Editing a nanobody against a VOC family protein

The target was a VOC family protein from Actinomycetes, possibly a single domain of it. The nanobody's site spanned helix, strand and loop residues, mixing hydrophobic side chains with polar groups and exposed backbone.

Target sequence: MGPLADAEVVAFVPSSDLTRSGKFFAEVLGLTIVEATLYAVVARGAGTTVRITLVNELAPQPFTVLGWVVPDIGRAVADLTEHGVVFLRYPGMPQDVAGVWASPSGDKVAWFADPDGNVLSLTEFAGQLVTGAC

Starting nanobody: EVQLVESGGGLVQPGGSLRLSCAASDYTSSILGIGWYRQAPGKGREFVAAIYRNGGTLYADSVKGRFTISRDNSKNTVYLQMNSLRAEDTAVYYCAAALRGEEQPDYWGQGTQVTVSS

Co-folded model of the target and the binder:
């Protein structure tokens, strides 16, 4: 077993406004705030810890910094939209009306942003192939 | 170097109130946030409350609804209004400032004692 195989991953997300980010992760995304300090807010979800870290300057990058695997992306997108999330649309990408992109492999992805513009995502992996399993 | 000076500590009965003050030098405008930590005997420093440049505030769960942090920009002073004080609030209270958000607080005051006892 590898050195980190049983270790819990901590995700780090930069924020220029810890109060705003903390509210977003708790009230919109439904994570639990487990710690607050002068320089960070720590949120926890299903076995994952997200450390929201205060930074002096933030230049959001155009790639996904944090994402969730969901069993039903259509429902997840609908739920987050009801909480005020506006899903991102990319020119030339074949996204449906809700912003969901279906990859050639059948995986489905939707992108949104936190209040600082960090790109976040939802992924629904394509279903299990219908085969006999041992 | 940022200098922080706390005042307002003292002895108070349970249920009482105190207001702490933290005067910060305006030496640089790079202070990202100012907050309060406290340390009870035999324990580590514990986060209490913070106020940030944009006016946002954070509170530890143990003080929500009882403590209020505020700022007077004209005096470079942050206040901690502590109401409904309890014995477990007894501690040395430290003002702290952060110039960068992902590390330890960069600057600390000397502390002011708050004692809640009958």
């Amino acid at each position: 077993m590898g050195p980190l195989a049983d270790a819990e991953v901590v995700a780090f997300v930069p924020s220029s406004d810890l109060t705003r980010s903390g509210k977003f992760f708790a009230e919109v995304l439904g994570l639990t705030i487990v710690e607050a300090t002068l320089y960070a807010v720590v949120a926890r979800g299903a076995g994952t810890t997200v450390r929201i870290t205060l930074v002096n300057e933030l230049a959001p990058q155009p790639f996904t910094v944090l994402g969730w695997v969901v069993p039903d992306i259509g429902r997840a997108v609908a739920d987050l939209t009801e909480h005020g999330v506006v899903f991102l649309r990319y020119p030339g990408m074949p996204q449906d009306v809700a912003g969901v992109w279906a990859s050639p492999s059948g995986d489905k992805v939707a992108w949104f942003a936190d209040p600082d513009g960090n790109v976040l995502s939802l992924t629904e992996f394509a279903g299990q192939l219908v085969t006999g399993a041992c | 170097e940022v200098q922080l000076v706390e005042s307002g500590g003292g002895l108070v009965q349970p249920g009482g109130s105190l207001r702490l003050s933290c005067a910060a030098s305006d030496y640089t405008s790079s202070i990202l946030g100012i907050g309060w930590y406290r340390q009870a005997p035999g324990k580590g420093r514990e986060f209490v409350a913070a106020i940030y440049r944009n006016g946002g505030t954070l509170y530890a769960d143990s003080v929500k609804g009882r403590f209020t942090i505020s700022r007077d920009n004209s005096k470079n002073t942050v206040y901690l209004q502590m109401n409904s004080l309890r014995a477990e609030d007894t501690a040395v209270y430290y003002c702290a400032a952060a110039l960068r958000g992902e590390e330890q607080p960069d600057y600390w005051g000397q502390g002011t004692q708050v004692t809640v006892s009958s």

All structures and outcomes were computed, and none was confirmed by experiment. Numbering ran sequentially along each chain, without an antibody scheme.

Initially, the binder's Tyr37, Phe47, Tyr52 and Ala98 surrounded target Leu38, with both tyrosines hydrogen bonding to its backbone. Among the binding loops, CDR1 met target Leu54 and Asn56, CDR2 reached target Asp17 through Thr19, and CDR3 lay against target Tyr39. Each step edited the parent sequence, meaning the best design so far.

The first step, p.Glu103Ile, was expected to leave binding about the same. Both side chains only grazed target Tyr39, so the hydrophobic replacement probably had little to bury. The edit was dropped.

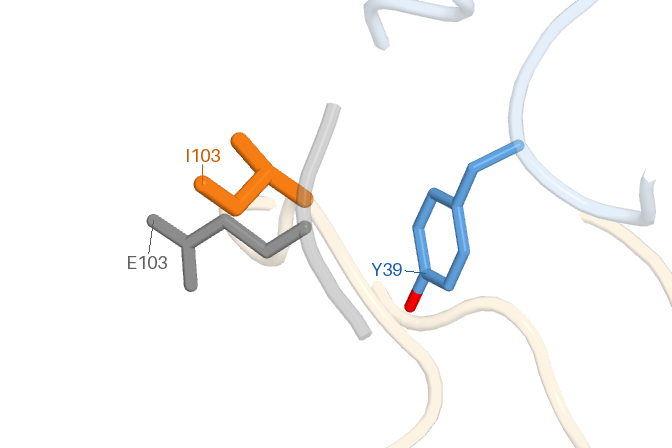
The p.Glu103Ile edit near target Tyr39, with the old side chain gray, the new one orange and the target's residues blue. Throughout, dashed lines are the polar contacts of just the one model drawn; some don't hold up in repeat predictions, and the text doesn't count them.

With p.Tyr52Leu/p.Asn54Glu, the nanobody was expected to be a far weaker binder. In CDR2, Tyr52 had touched target Leu18, Leu38 and Leu54, whereas leucine reached only Leu18, and both hydrogen bonds to the Leu38 backbone vanished. Glu54 replaced a hydrogen bond to target Asp17 with a potentially repulsive contact between acids. Gains elsewhere did not compensate, and the parent sequence stayed.

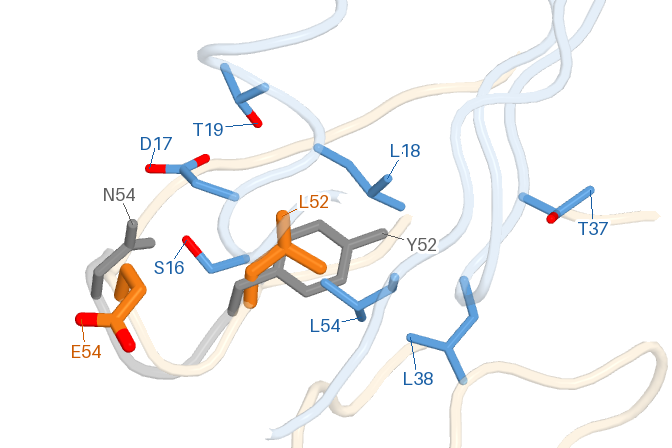
The p.Tyr52Leu/p.Asn54Glu edits with target Asp17, Leu18, Leu38 and Leu54.

Next, p.Tyr52Val/p.Asn54Arg/p.Gly101Ile was expected to give a much weaker binder and was discarded. The variant could not be placed reliably on the target, so its contacts were unknown. Binder Gly101 had lacked a steady contact, making the two CDR2 edits the likelier causes.

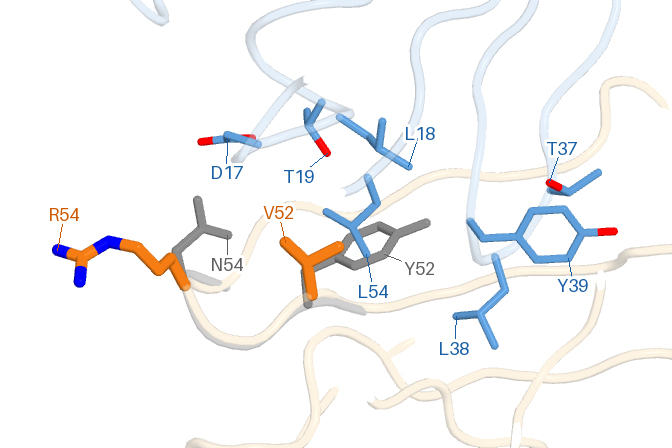
The p.Tyr52Val/p.Asn54Arg edits, overlaid on the earlier pose, near target Asp17, Leu18 and Leu38.

The pair p.Leu32Met/p.Glu102Lys was expected to make a stronger binder and entered the parent sequence. In CDR1, Met32 kept leucine's contacts with target Leu54 and Asn56. In CDR3, Lys102 rested against target Tyr39, which glutamate had only brushed. Lysine's long chain and positive charge can suit an aromatic ring, but neither edit was tested alone.

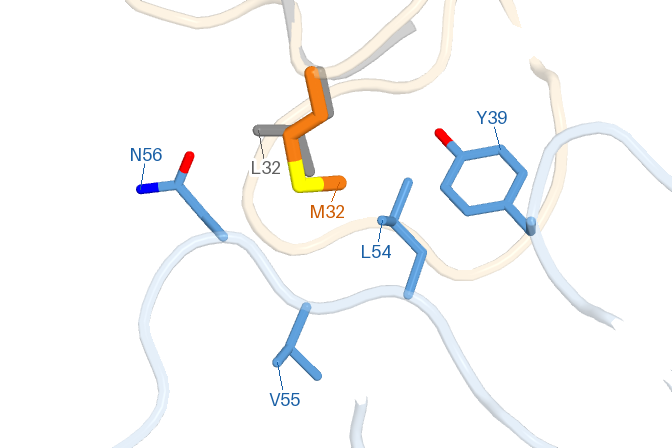
The p.Leu32Met edit among target Tyr39, Leu54, Val55 and Asn56.

A weaker binder was expected from p.Met32Leu/p.Glu103Pro/p.Gln104Ile, which was set aside. Binder residue 32 still met target Leu54 and Asn56, while residues 103 and 104 still skimmed target Tyr39. The contacts did not explain the decline.

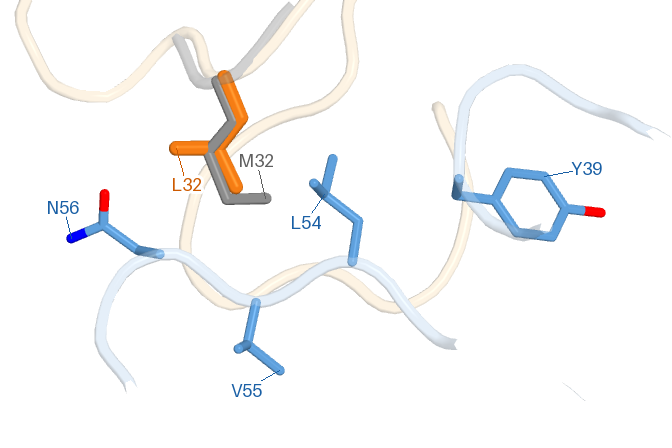
The p.Met32Leu edit beside target Leu54, Val55 and Asn56.

After p.Arg53Gln, predicted binding was essentially unchanged, and the parent sequence was retained. Neither side chain held a steady target contact, although the binder's neighbouring Tyr52 and Asn54 both did.

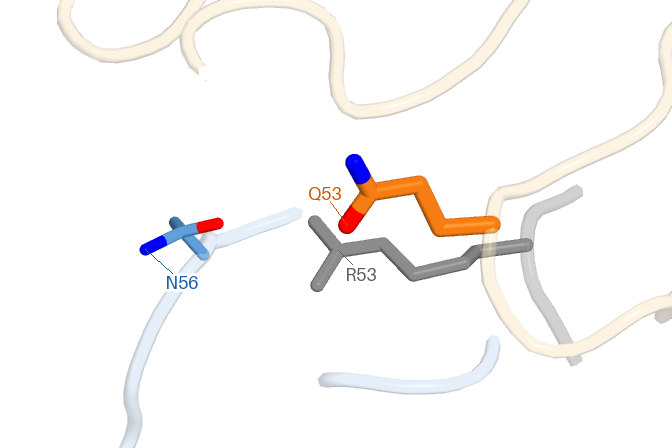
The p.Arg53Gln edit with target Asn56.

The variant p.Ala97Gly/p.Ala98Ile was expected to be a weaker binder and was not kept. Ile98 preserved contact with target Leu38 and Tyr39, and other binder residues gained contact with Leu38. However, binder Leu99 lost its backbone hydrogen bond to target Tyr39, Lys102 left that ring, and Arg100 left target Asn56. Added bulk beside a flexible glycine may have shifted CDR3.

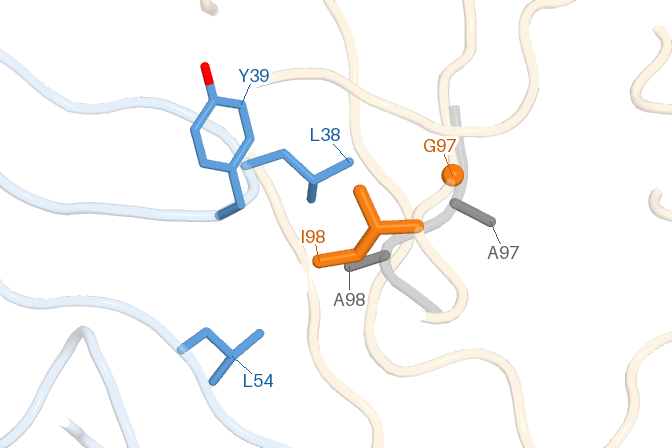
The p.Ala97Gly/p.Ala98Ile edits with target Leu38, Tyr39 and Leu54.

For p.Met32Leu/p.Gly56Ser/p.Lys102Ser, the expectation was a comparable binder, so the parent sequence stood. Leu32 and Ser102 kept their predecessors' contacts, Ser56 only brushed the target, and the binder's Gln104 backbone gained a hydrogen bond to target Tyr39. Met32 and Lys102 therefore seemed replaceable, at least in this combination.

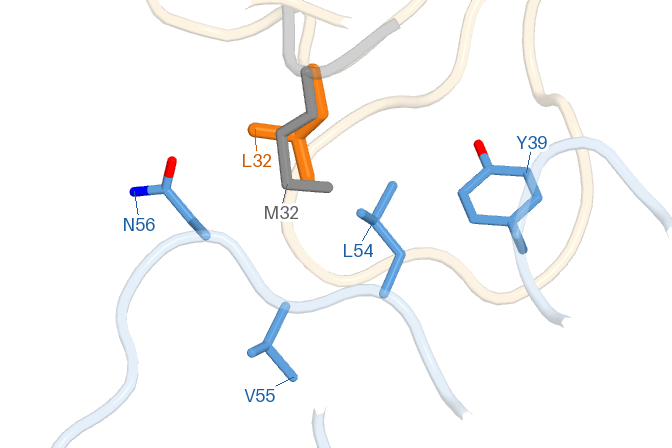
The p.Met32Leu edit near target Tyr39, Leu54 and Asn56.

The edit p.Gly56Leu was expected to yield a similar binder and was left behind. Leucine reached target Asp17, but binder Asn54 lost its hydrogen bond to that residue. CDR3 also traded a contact with target Asn56 for a hydrogen bond to Tyr39, so gains and losses may have cancelled.

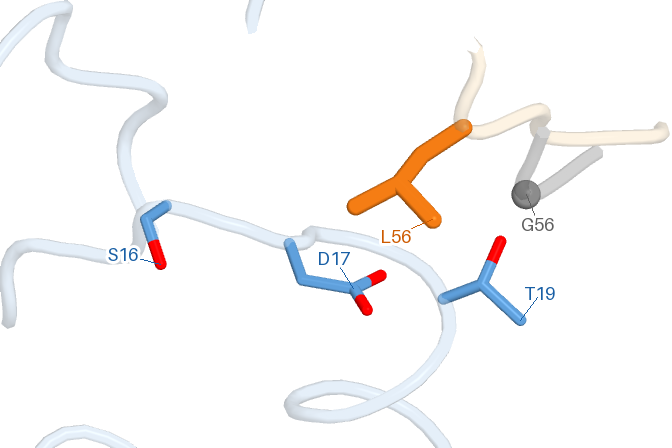
The p.Gly56Leu edit beside target Ser16, Asp17 and Thr19.

On its own, p.Tyr52Leu was expected to produce a weaker binder and was rejected. Leucine still touched target Leu18 and Leu54, but lost contact with Leu38 and the hydrogen bonds to the Thr37 and Leu38 backbone. Hydrophobic character alone apparently could not replace tyrosine's reach and hydroxyl.

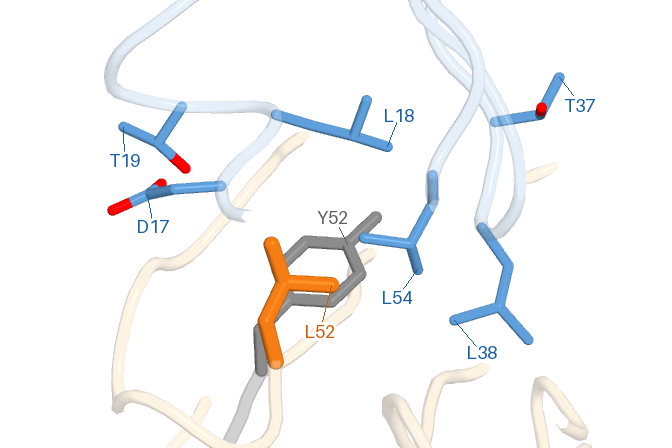
The p.Tyr52Leu edit among target Leu18, Thr37, Leu38 and Leu54.

With p.Asn54Leu/p.Leu58Tyr/p.Glu103Gly, a far weaker binder was expected, and the parent sequence remained. Leu54 in the binder could not reproduce asparagine's hydrogen bond to target Asp17. Tyr58 touched more of the target, adding Thr19 and Ala36, yet target Leu38 lost its contact with binder Phe47 and its hydrogen bond from Tyr52. The larger ring may have disturbed the central fit, although its effect was not isolated.

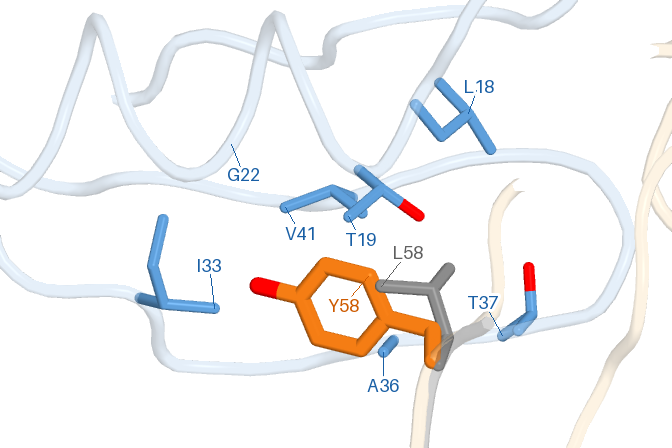
The p.Leu58Tyr edit with target Leu18, Thr19, Ala36 and Val41.

The combination p.Ile34Phe/p.Tyr52Phe was expected to be a weaker binder and was dropped. Phe52 retained contact with target Leu18, Leu38 and Leu54 but lacked the hydroxyl that had bonded to the target backbone. Binder residue 34 only grazed Leu38 in either form. The missing hydroxyl was thus the likelier cause, though bulk at position 34 could have contributed.

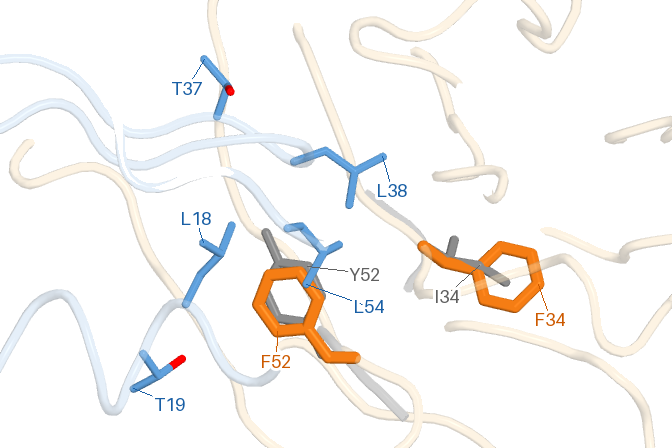
The p.Ile34Phe/p.Tyr52Phe edits near target Leu18, Thr37, Leu38 and Leu54.

Little change in binding was expected from p.Ala97Phe, which was not adopted. Phe97 hydrogen bonded to target Tyr39 through its own backbone, and the added ring appeared to offer no clear benefit.

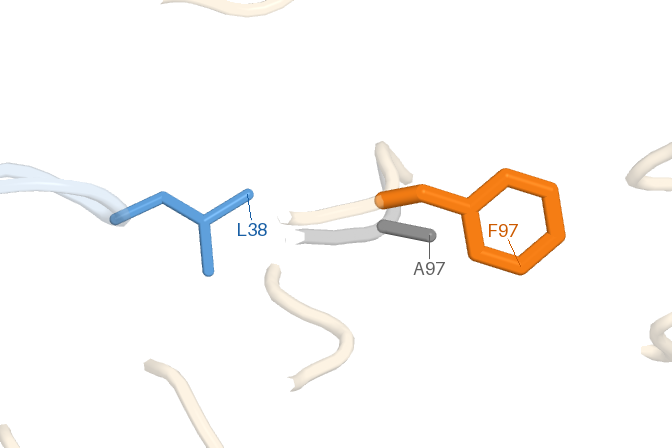
The p.Ala97Phe edit with target Leu38.

The nanobody carrying p.Tyr52Val/p.Arg100His/p.Glu103Trp was expected to be a much weaker binder and was discarded. No dependable bound arrangement emerged. Losing Tyr52's ring and hydrogen bonds was a plausible cause, consistent with earlier steps, but the CDR3 edits could not be excluded.

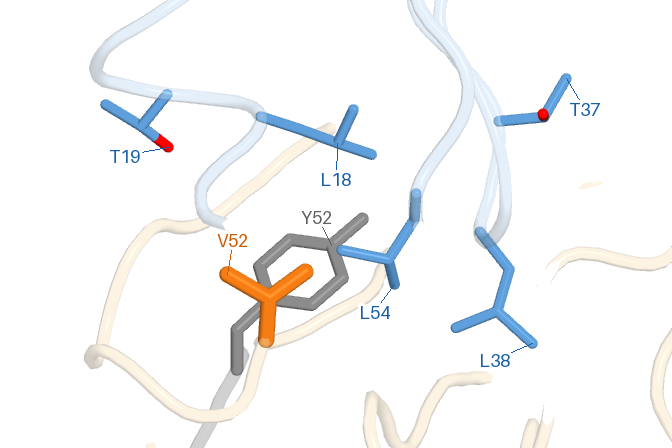
The p.Tyr52Val edit with target Leu18, Thr37, Leu38 and Leu54.

From p.Ile31Thr/p.Arg100Glu/p.Gln104Asp, a stronger binder was expected, and all three edits joined the parent sequence. Arg100 had simply rested against target Asn56, whereas Glu100 added a hydrogen bond, as a carboxylate can with an amide. The backbones of binder Ser29 and Ala97 also gained bonds to target Asn56 and Tyr39, respectively. Binder residues 31 and 104 made little or no contact, so Glu100 offered the most direct explanation, though an unproven one.

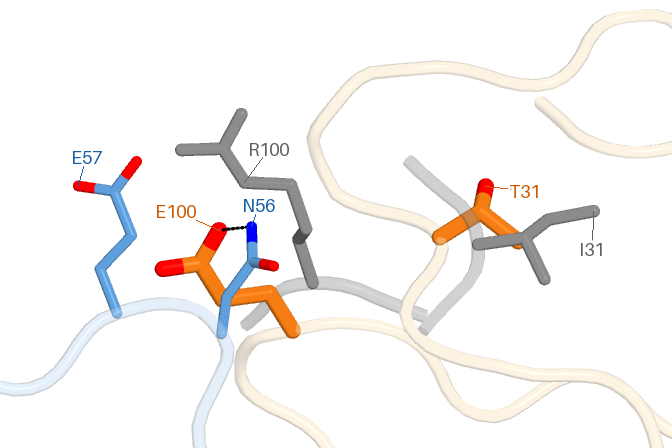
The p.Ile31Thr/p.Arg100Glu edits near target Asn56 and Glu57.

The edit p.Gly56Ala was expected to yield a stronger binder and was carried forward. Where glycine had made no steady contact, the new methyl group settled against target Asp17. Binder Asn54 switched its hydrogen bond from Asp17 to the target's Ser16 backbone, and binder Leu58 reached target Thr19. Leucine at position 56 had also met Asp17, in an earlier parent sequence, but left Asn54 without a replacement bond. A small side chain may therefore have fitted better.

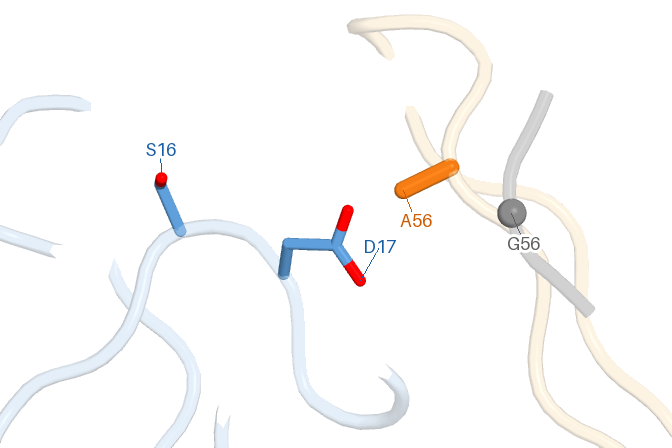
The p.Gly56Ala edit beside target Ser16 and Asp17.

With p.Met32Arg/p.Thr57Glu/p.Asp104Glu, the design was expected to be a weaker binder and was set aside. Arg32 gained a hydrogen bond to the target's Leu54 backbone but lost contact with Val55. Glu57 kept its backbone bond to target Thr19, and Glu104 stayed peripheral, while the preceding step's CDR2 gains were reversed. Placing charge against target Leu54 or near acidic Asp17 may have been costly.

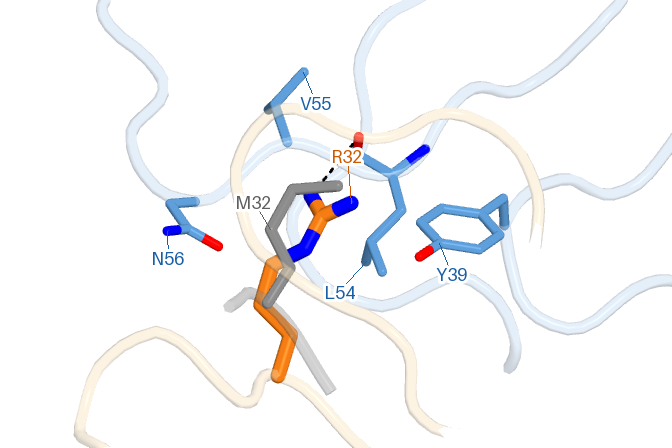
The p.Met32Arg edit among target Tyr39, Leu54, Val55 and Asn56.

The best design overall carried p.Ile31Thr/p.Leu32Met/p.Gly56Ala/p.Arg100Glu/p.Glu102Lys/p.Gln104Asp. It was expected to be a far stronger binder than the starting nanobody, and its interface was modelled with confidence.

Final nanobody: EVQLVESGGGLVQPGGSLRLSCAASDYTSSTMGIGWYRQAPGKGREFVAAIYRNGATLYADSVKGRFTISRDNSKNTVYLQMNSLRAEDTAVYYCAAALEGKEDPDYWGQGTQVTVSS

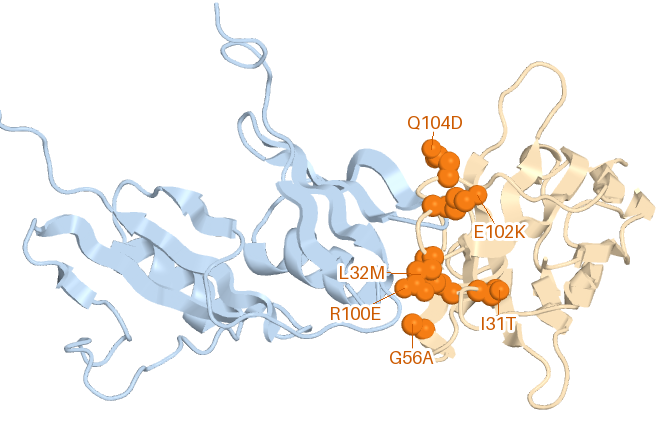
The whole final complex, with the target pale blue, the binder pale orange and side chains differing from the start as orange spheres.

Above all, the predictions favored tyrosine at binder position 52, with its ring against the target's leucines and its hydroxyl bonded to the backbone. Every variant replacing it fared worse. Binder Tyr37 and Phe47, never edited, completed the aromatic surround of target Leu38. Along target Ser16 through Thr19, the favored binder offered a hydrogen-bonding Asn54, a small Ala56, a backbone bond from residue 57 and an aliphatic Leu58.

Elsewhere, the predictions favored a CDR3 backbone bonded to target Tyr39, a small residue at binder position 98, and methionine or leucine at 32. Binder Glu100 near target Asn56 and Lys102 against Tyr39 belonged to favorable combinations, without individual proof. The changes to avoid, judged mostly from combined edits, were removing the binder's Tyr52 hydroxyl, replacing its Asn54, enlarging positions 58 or 98, and adding charge at 32 or 57.